# Reshaping a nanobody against a YCII-related protein

The target is a YCII-related domain-containing protein from Actinomycetota, and the sequence shown may be just one domain of it.

Target sequence: MFLLRATYNRPIEEVDQLLEGHKAWIMKNFDEGRILLTARQVPLTGGIILARGESAEEMWAMLEEDPFKSSGMADYEVLEYAPVRAAEGVEGLLED

Starting nanobody (VHH): QVQLVESGGGSVQPGESLRLSCQASGRDVSTYSFAWYRQAPGKQRELVARIYSSGTTIYGDSAWGRFTISRDNTRNTVYLQMTSLNVEDTAVYYCNGRNYPKPLSTKSERYWGRGTQVTVSS

A model of the two together, with the target as the first chain:
Amino acid sequence: MFLLRATYNRPIEEVDQLLEGHKAWIMKNFDEGRILLTARQVPLTGGIILARGESAEEMWAMLEEDPFKSSGMADYEVLEYAPVRAAEGVEGLLED
Amino acid sequence: QVQLVESGGGSVQPGESLRLSCQASGRDVSTYSFAWYRQAPGKQRELVARIYSSGTTIYGDSAWGRFTISRDNTRNTVYLQMTSLNVEDTAVYYCNGRNYPKPLSTKSERYWGRGTQVTVSS
């Protein structure tokens, strides 16, 4: 389980110029089961992505296709978590 | 329940090519993504390439521009075409399979093969 934390380097008006490409990248990865959740930080200085993959190396490879990352508009952190407990209905988040 | 069996490893000289195969069996794997990982002695296992059920591919830094991952869903086989091999490519190459069922109440799946040795020596 991975938390991908984005921090914007540019004003939101400039970030928004890449938003359609960023959304397309999110939807592709969501449809393929890699992305589970995206959220905007409050206050809006970036966001998070909750993702699944085999390794952090794969998460960095996925992030290079994000226009926010490839343009330098946002910096990312990749944090790996081993899920310990999950609520009823989301037990599939637990790894074997 | 799913078994992954690698083949095609062996000894080659620098600059030569080699094709690895991974045969998946046990049940329908059409929704699975597959990857090649490698581990050299004293090093950590590293990504070589992953291919998703859509055909989308990603590559690790060591493989970029030299290696190609592909899949044949009718044969349940994943390939790694390796070209321009050098001594740093010497490793055990592992097949990895992953599935993330849409209902989150259903557990995700992970499978590893036993690996195939690739040796590049001058």
């Amino acid at each position: 389980m991975f938390l991908l934390r984005a921090t914007y380097n540019r004003p939101i008006e400039e970030v928004d110029q890449l938003l359609e490409g960023h959304k397309a990248w999110i939807m592709k990865n969501f449809d393929e089961g890699r992305i589970l959740l995206t959220a905007r930080q409050v206050p809006l200085t970036g966001g998070i992505i909750l993702a699944r993959g085999e390794s952090a190396e794969e998460m960095w490879a996925m992030l290079e296709e994000d226009p926010f990352k490839s343009s330098g508009m946002a910096d990312y952190e990749v944090l790996e978590y081993a899920p310990v407990r999950a609520a009823e209905g989301v037990e599939g988040l637990l790894e074997d | 329940q799913v078994q992954l069996v690698e083949s095609g490893g062996g000894s080659v000289q620098p600059g030569e090519s080699l094709r690895l195969s991974c045969q998946a069996s046990g049940r329908d794997v059409s929704t699975y993504s597959f990857a090649w990982y490698r581990q050299a002695p004293g090093k950590q296992r590293e990504l070589v390439a992953r291919i998703y059920s859509s055909g989308t591919t990603i590559y690790g830094d060591s493989a970029w521009g030299r290696f190609t991952i592909s899949r044949d869903n009718t044969r349940n086989t994943v390939y790694l075409q390796m070209t321009s091999l050098n001594v740093e490519d010497t490793a055990v190459y592992y097949c990895n399979g992953r599935n993330y069922p849409k209902p989150l109440s259903t557990k995700s799946e992970r499978y590893w093969g036993r690996g195939t040795q690739v040796t590049v020596s001058s």

The site includes helical residues from Lys28 to Glu32 and from Glu57 to Glu65, Leu36 on a strand, loops bearing Arg34 and Arg52 to Ser55, and the C-terminal stretch from Gly89 to Asp96. Numbering runs sequentially along each chain, without an antibody numbering scheme.

All structures and binding effects here are computed, and none is measured. Each mutant is compared with the reference, the best design up to that point. Replacements are always in the nanobody.

## 1. K107H

Lys107 in CDR3 only grazes the target's Glu91, Gly92 and Asp96. With budget only for mutants predicted to bind better, does K107H qualify?

It doesn't. Predicted binding falls sharply, with no reliable placement of the nanobody. Such light contacts hardly explain this, but histidine is shorter and mostly neutral, so this acidic neighborhood may favor a long, positive side chain.

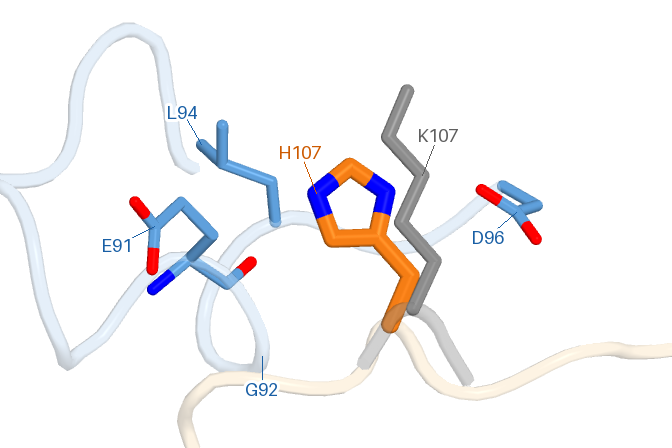
K107H near target Glu91, Gly92 and Asp96, with the old side chain gray, the new one orange and target residues blue. Only one of the repeated predictions is pictured each time, with dashes for its possible hydrogen bonds; the text follows the consensus of the predictions, so the two can differ.

## 2. L104K and T106S

In CDR3, Leu104 rests against the target's Val90 and Leu93 and makes backbone hydrogen bonds with its Glu91 and Gly92. Thr106 brushes target Gly92. How do L104K and T106S alter the modelled interaction?

It is greatly diminished, and the complex becomes uncertain. Putting a charge against hydrophobic residues is a plausible cause, though this mutant cannot separate the two replacements.

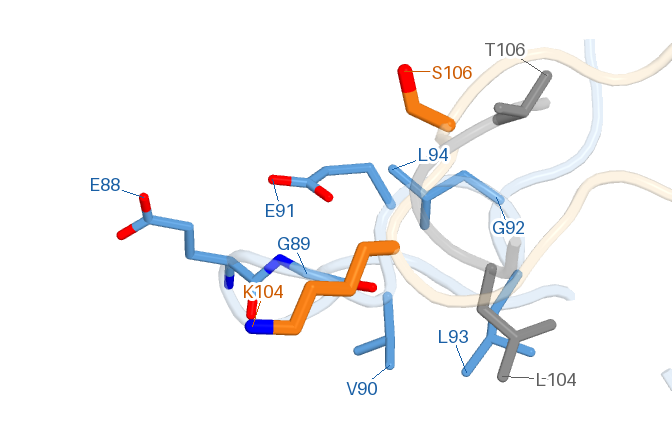
L104K and T106S, overlaid on the reference pose near target Val90, Gly92 and Leu93.

## 3. Y52R and Y100E

Tyr52 in CDR2 lies against target Arg34. Tyr100 in CDR3 lies against target Arg52 and hydrogen-bonds to the backbone of target Gly53. Do Y52R and Y100E strengthen predicted binding?

No, it gets far weaker, and no dependable binding mode emerges. Aromatic rings pair well with arginine, and both rings are removed here. Y52R could also bring repulsion from target Arg34. Either replacement might be responsible.

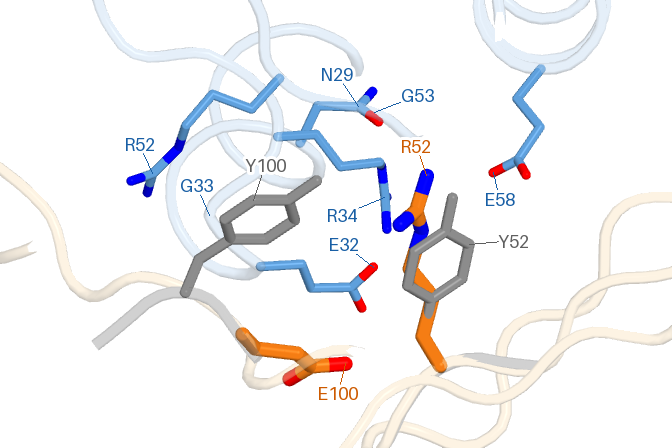
Y52R and Y100E, overlaid on the reference pose near target Arg34, Arg52 and Gly53.

## 4. R110D

Arg110 in CDR3 presses against target Glu54 and forms a salt bridge with it. Does R110D qualify as a predicted improvement?

It doesn't. Modelled binding drops steeply, leaving the nanobody's position in doubt. Aspartate probably turns attraction into repulsion, especially with the target's Glu95 and Asp96 also nearby.

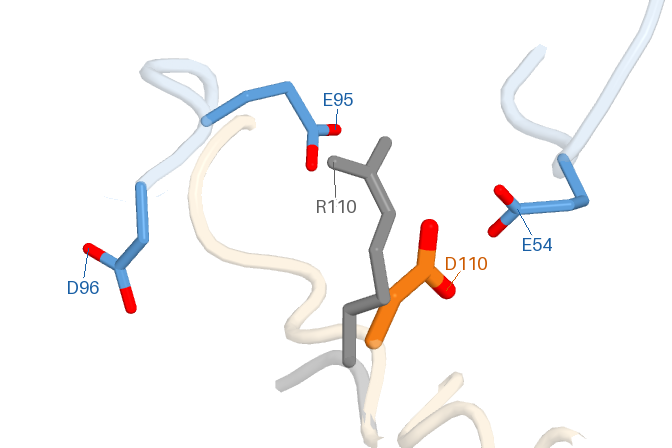
R110D, overlaid on the reference pose near target Glu54, Glu95 and Asp96.

## 5. L104K

Leu104 sits against the target's Val90 and Leu93, with its backbone bonded to target Glu91 and Gly92. What does L104K alone do to the computed interaction?

It diminishes it severely, and no convincing complex forms. This replacement therefore does harm without T106S. The patch probably needs a nonpolar partner, since sheltering a charge from water is costly.

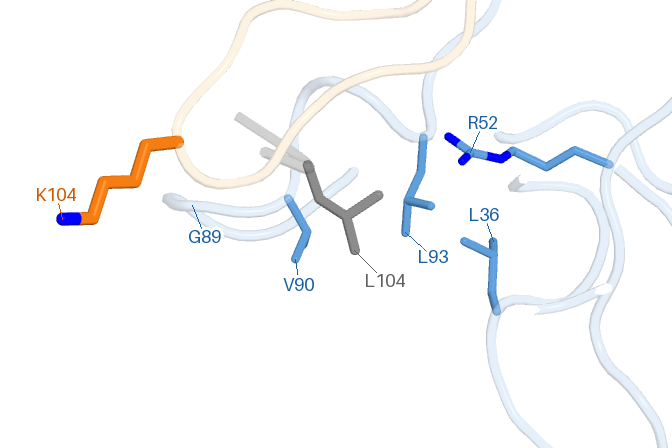
L104K, overlaid on the reference pose near target Leu36, Val90 and Leu93.

## 6. Y52N

The ring of Tyr52 meets target Arg34. Is Y52N expected to strengthen binding?

No, predicted binding is much weaker and the docking is unresolved. Asparagine can hydrogen-bond, but like the arginine tried earlier, it lacks an aromatic face. That broad surface seems to matter here.

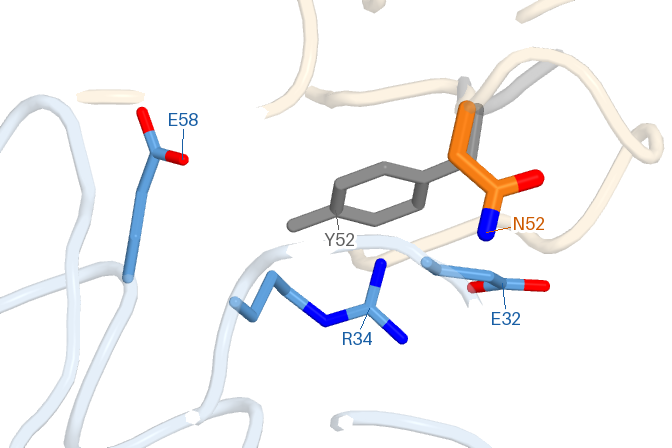
Y52N, overlaid on the reference pose near target Glu32, Arg34 and Glu58.

## 7. T31S and I58L

Thr31 in CDR1 has no consistent contact with the target. Ile58 in CDR2 leans on the target's helical Glu58 and Ala61. Do T31S and I58L earn a place in the budget?

They do. Predicted binding goes up, and this mutant becomes the reference. Ser31 also lacks a lasting contact, while Leu58 keeps only target Ala61. Elsewhere, Lys107 settles against target Gly92, Tyr37 stops packing against target Glu58, and Leu104 loses its backbone bond to target Glu91. Leucine may fit the helix better, but the contacts offer no clear explanation, and neither replacement is tested alone.

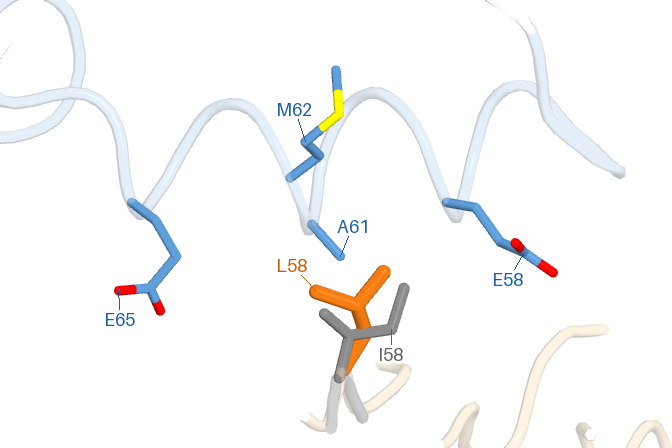
I58L beside target Glu58, Ala61, Met62 and Glu65.

## 8. K107R and R110D

Lys107 now rests on target Gly92, and Arg110 keeps its salt bridge with target Glu54. How do K107R and R110D change the modelled interaction?

It is greatly diminished, with no trustworthy arrangement of the chains. R110D is the likely cause, given its earlier effect alone, and arginine at 107 does not rescue it.

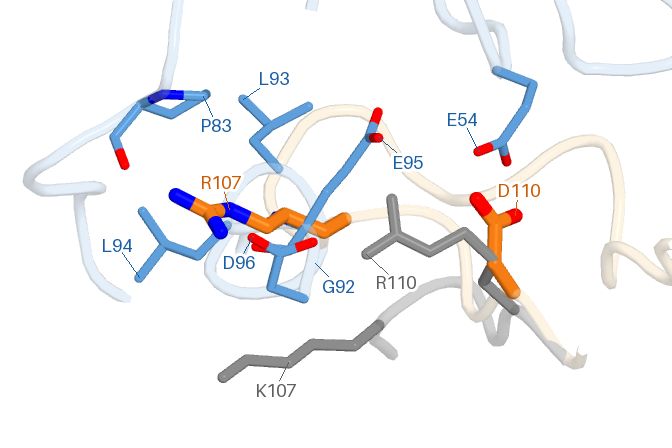
K107R and R110D, overlaid on the reference pose near target Glu54, Gly92 and Asp96.

## 9. K107R

Lys107 lies against target Gly92. Does K107R by itself strengthen predicted binding?

No, it stays about the same, so lysine is retained. Arg107 touches the target's Gly92 and Leu94 and hydrogen-bonds to the latter's backbone, while Ser105 stops packing against target Gly89. Unlike histidine, arginine preserves length and charge, which may be why it is tolerated. This further implicates R110D in the previous mutant.

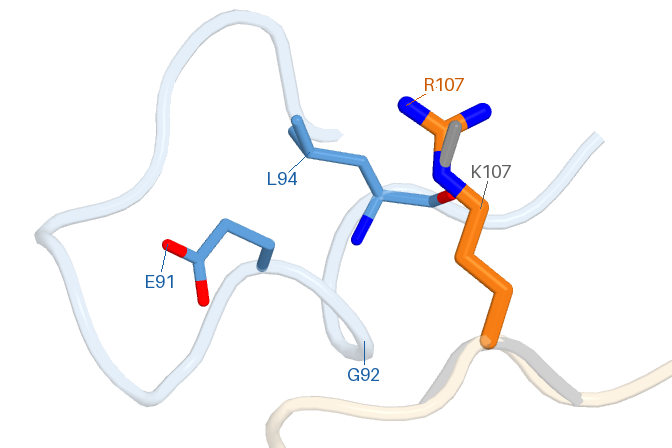
K107R beside target Glu91, Gly92 and Leu94.

## 10. F34M

Phe34 in CDR1 makes no lasting contact with the target. Does F34M qualify as a predicted gain?

It doesn't. Computed binding falls heavily and the complex is poorly defined. Interface contacts cannot explain this. The position usually points into a nanobody's core, so the ring may support the binding loops from beneath.

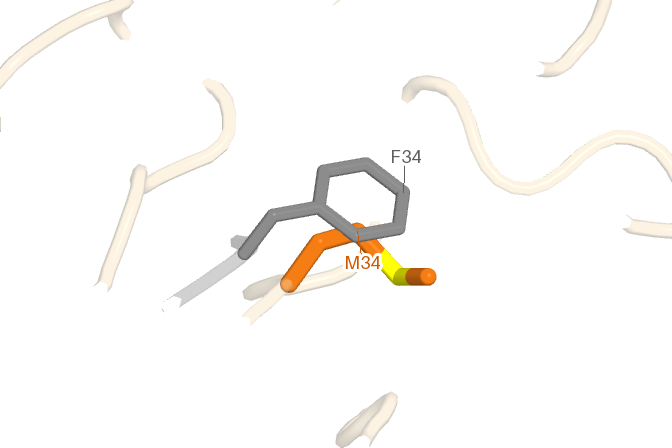
F34M, with no target residue close enough to be drawn.

## 11. N96D

Asn96 in CDR3 touches target Glu54 and hydrogen-bonds to it. How does N96D affect the predicted interaction?

It is strongly diminished, and the nanobody finds no well-defined position. Aspartate has nearly the same shape as asparagine, so the likely problem is its negative charge facing the glutamate.

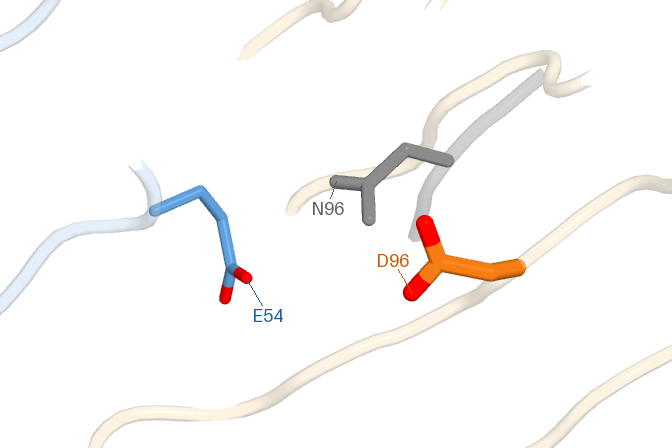
N96D beside target Glu54.

## 12. K102N and S105W

In CDR3, Lys102 hydrogen-bonds to the backbone of target Asp31. Ser105 nestles against target Gly89, and their backbones are hydrogen-bonded. Do K102N and S105W strengthen modelled binding?

No, it gets far weaker, without a credible bound structure. Asparagine gives up reach and charge, and tryptophan may crowd a close backbone approach. Their separate effects are unknown.

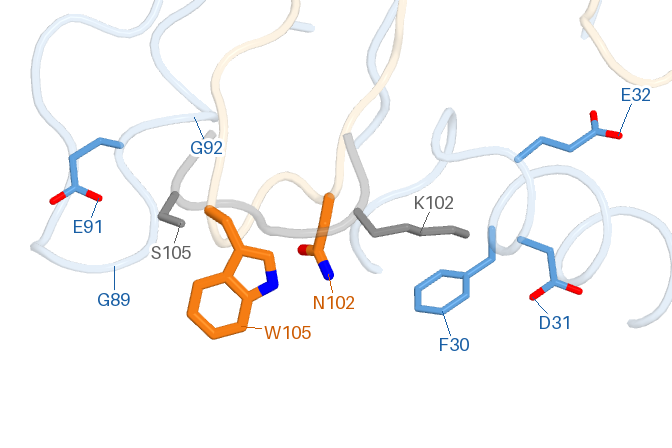
K102N and S105W, overlaid on the reference pose near target Asp31, Glu32 and Gly89.

## 13. T106K

Thr106 only skims target Gly92. Is T106K worth the budget, judged by predicted binding?

It is. Predicted binding rises, and this mutant becomes the reference. Lys106 still only skims that glycine. Elsewhere, Tyr37 regains its packing with target Glu58, Tyr52 hydrogen-bonds to target Arg34, and Leu58 reaches target Met62, while Lys107 eases away from target Gly92. No new direct contact at 106 explains the gain, which may reflect longer-range attraction to the acidic target.

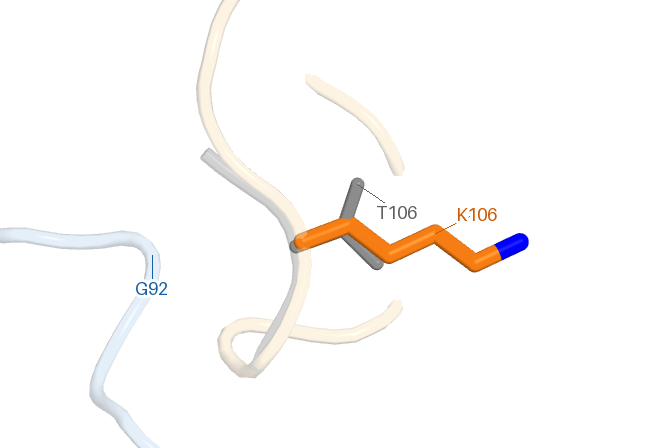
T106K near target Gly92.

## 14. R50F

Arg50 in CDR2 lies against target Glu58 and forms a salt bridge with it. How does R50F alter the computed interaction?

It is enhanced, and this mutant becomes the reference. Phe50 packs against the target's Glu58 and Arg34. Tyr52 trades its hydrogen bond with target Arg34 for one with target Asn29, and now rests against that residue and target Lys28. Asn96 loses contact with target Glu54.

An aromatic ring may suit a spot between opposite charges better than arginine, which attracts one but repels the other. The salt bridge appears dispensable.

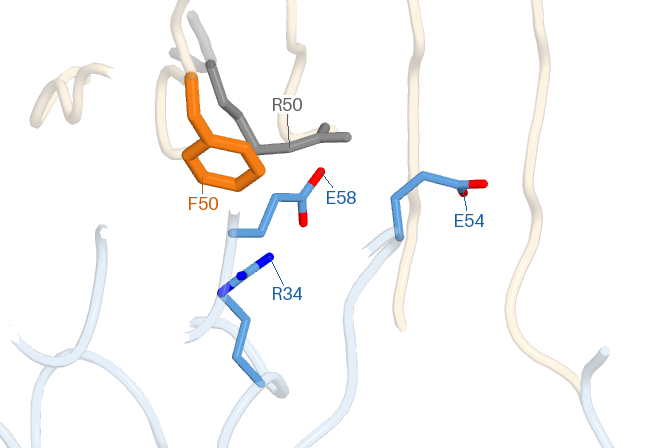
R50F beside target Arg34, Glu54 and Glu58.

## 15. K107R

In the current reference, Lys107 has only a glancing contact with target Gly92. Does K107R strengthen predicted binding in this setting?

No, it stays about the same, and the reference is unchanged. Arg107 brushes the target's Gly92 and Asp96. Again, either long, positive side chain seems to serve.

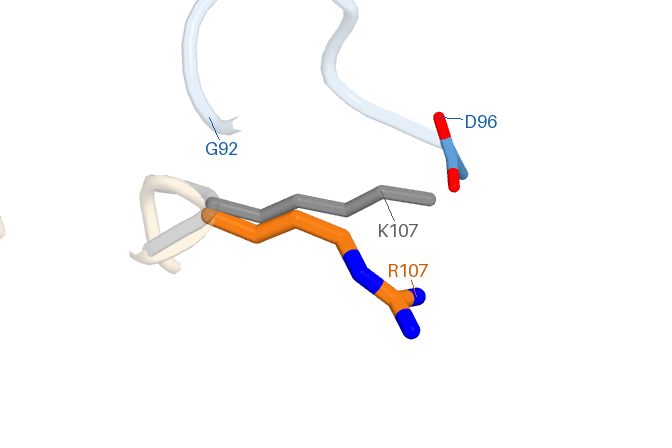
K107R near target Gly92 and Asp96.

## 16. K106T

Lys106 grazes target Gly92. Does K106T, which restores the starting residue, qualify as a predicted improvement?

It doesn't, as modelled binding goes down sharply. Thr106 grazes the same glycine and Lys107 moves against it, while Tyr100 loses its hydrogen bond to the backbone of target Gly53. The reversal supports the value of Lys106, perhaps through its charge or its influence on the loop's shape.

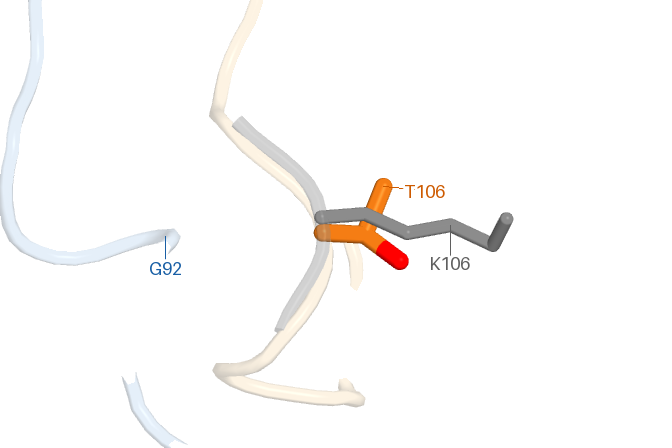
K106T near target Gly92.

## 17. L104E

Leu104 now packs against the target's Leu36 and Val90, with a backbone hydrogen bond to target Gly92. What does L104E do to the predicted interaction?

It diminishes it drastically, leaving no reliable model of the complex. Both charges have now fared badly here, which suggests that hydrophobic character is what this patch requires.

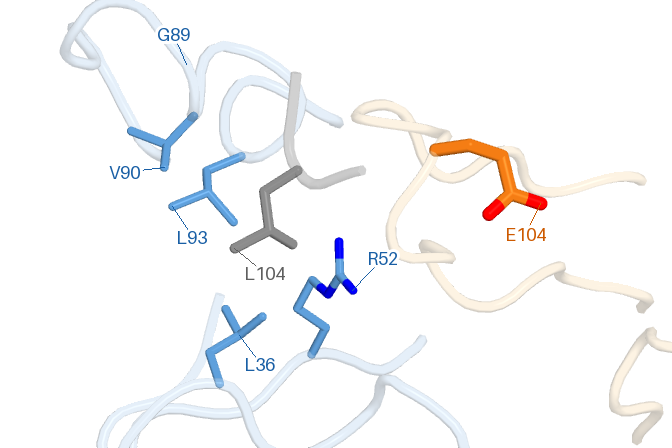
L104E, overlaid on the reference pose near target Leu36, Val90 and Leu93.

## 18. K106T and K107R

Lys106 and Lys107 each touch target Gly92 only lightly. Do K106T and K107R together strengthen computed binding?

No, it gets weaker, though less so than with K106T alone, and the reference stays. Thr106 remains at the fringe, while Arg107 packs against the target's Gly92 and Leu94 and forms a salt bridge with its Asp96. Those contacts may partly offset the loss of Lys106.

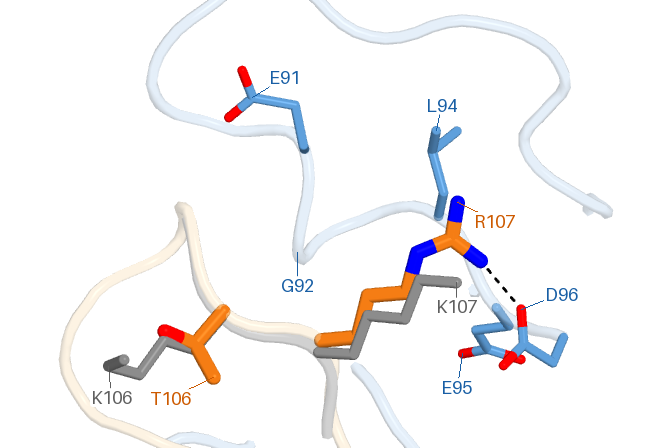
K106T and K107R near target Gly92, Leu94 and Asp96.

## What does this target want from a binder?

The best design is mutant 14, carrying T31S, R50F, I58L and T106K. Its predicted binding is far better than the starting nanobody's, and its interface is modelled with confidence.

Final sequence: QVQLVESGGGSVQPGESLRLSCQASGRDVSSYSFAWYRQAPGKQRELVAFIYSSGTTLYGDSAWGRFTISRDNTRNTVYLQMTSLNVEDTAVYYCNGRNYPKPLSKKSERYWGRGTQVTVSS

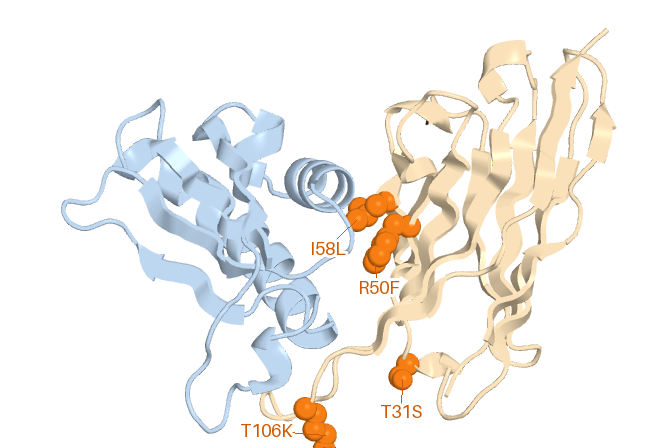
The final complex, with the target pale blue, the nanobody pale orange and side chains that differ from the start as orange spheres.

The predictions favor a positively charged CDR3 facing the target's Glu54, Glu95 and Asp96. Arg98 and Arg110 supply the salt bridges, while lysine at 106 and lysine or arginine at 107 appear valuable despite little direct contact.

Around the target's Arg34 and Arg52, they favor aromatic rings, namely Phe50, Tyr52 and Tyr100, although position 100 is never changed alone. Hydrophobic Leu104 covers the target's Leu36 and Val90, and Leu58 lies along the helix at target Ala61 and Met62. Framework residues Tyr37, Leu47 and Trp112 also meet the target between its Glu54 and Glu58, though their roles are untested.

The predictions argue against aspartate at 96 or 110, either charge at 104, histidine at 107, and removing the ring from Tyr52 or Phe34. Changing Lys102 and Ser105 together is also risky. Overall, they favor matching each patch of this acidic target, with positive charge near its clustered carboxylates and rings or nonpolar side chains where arginine or hydrophobic residues line the surface.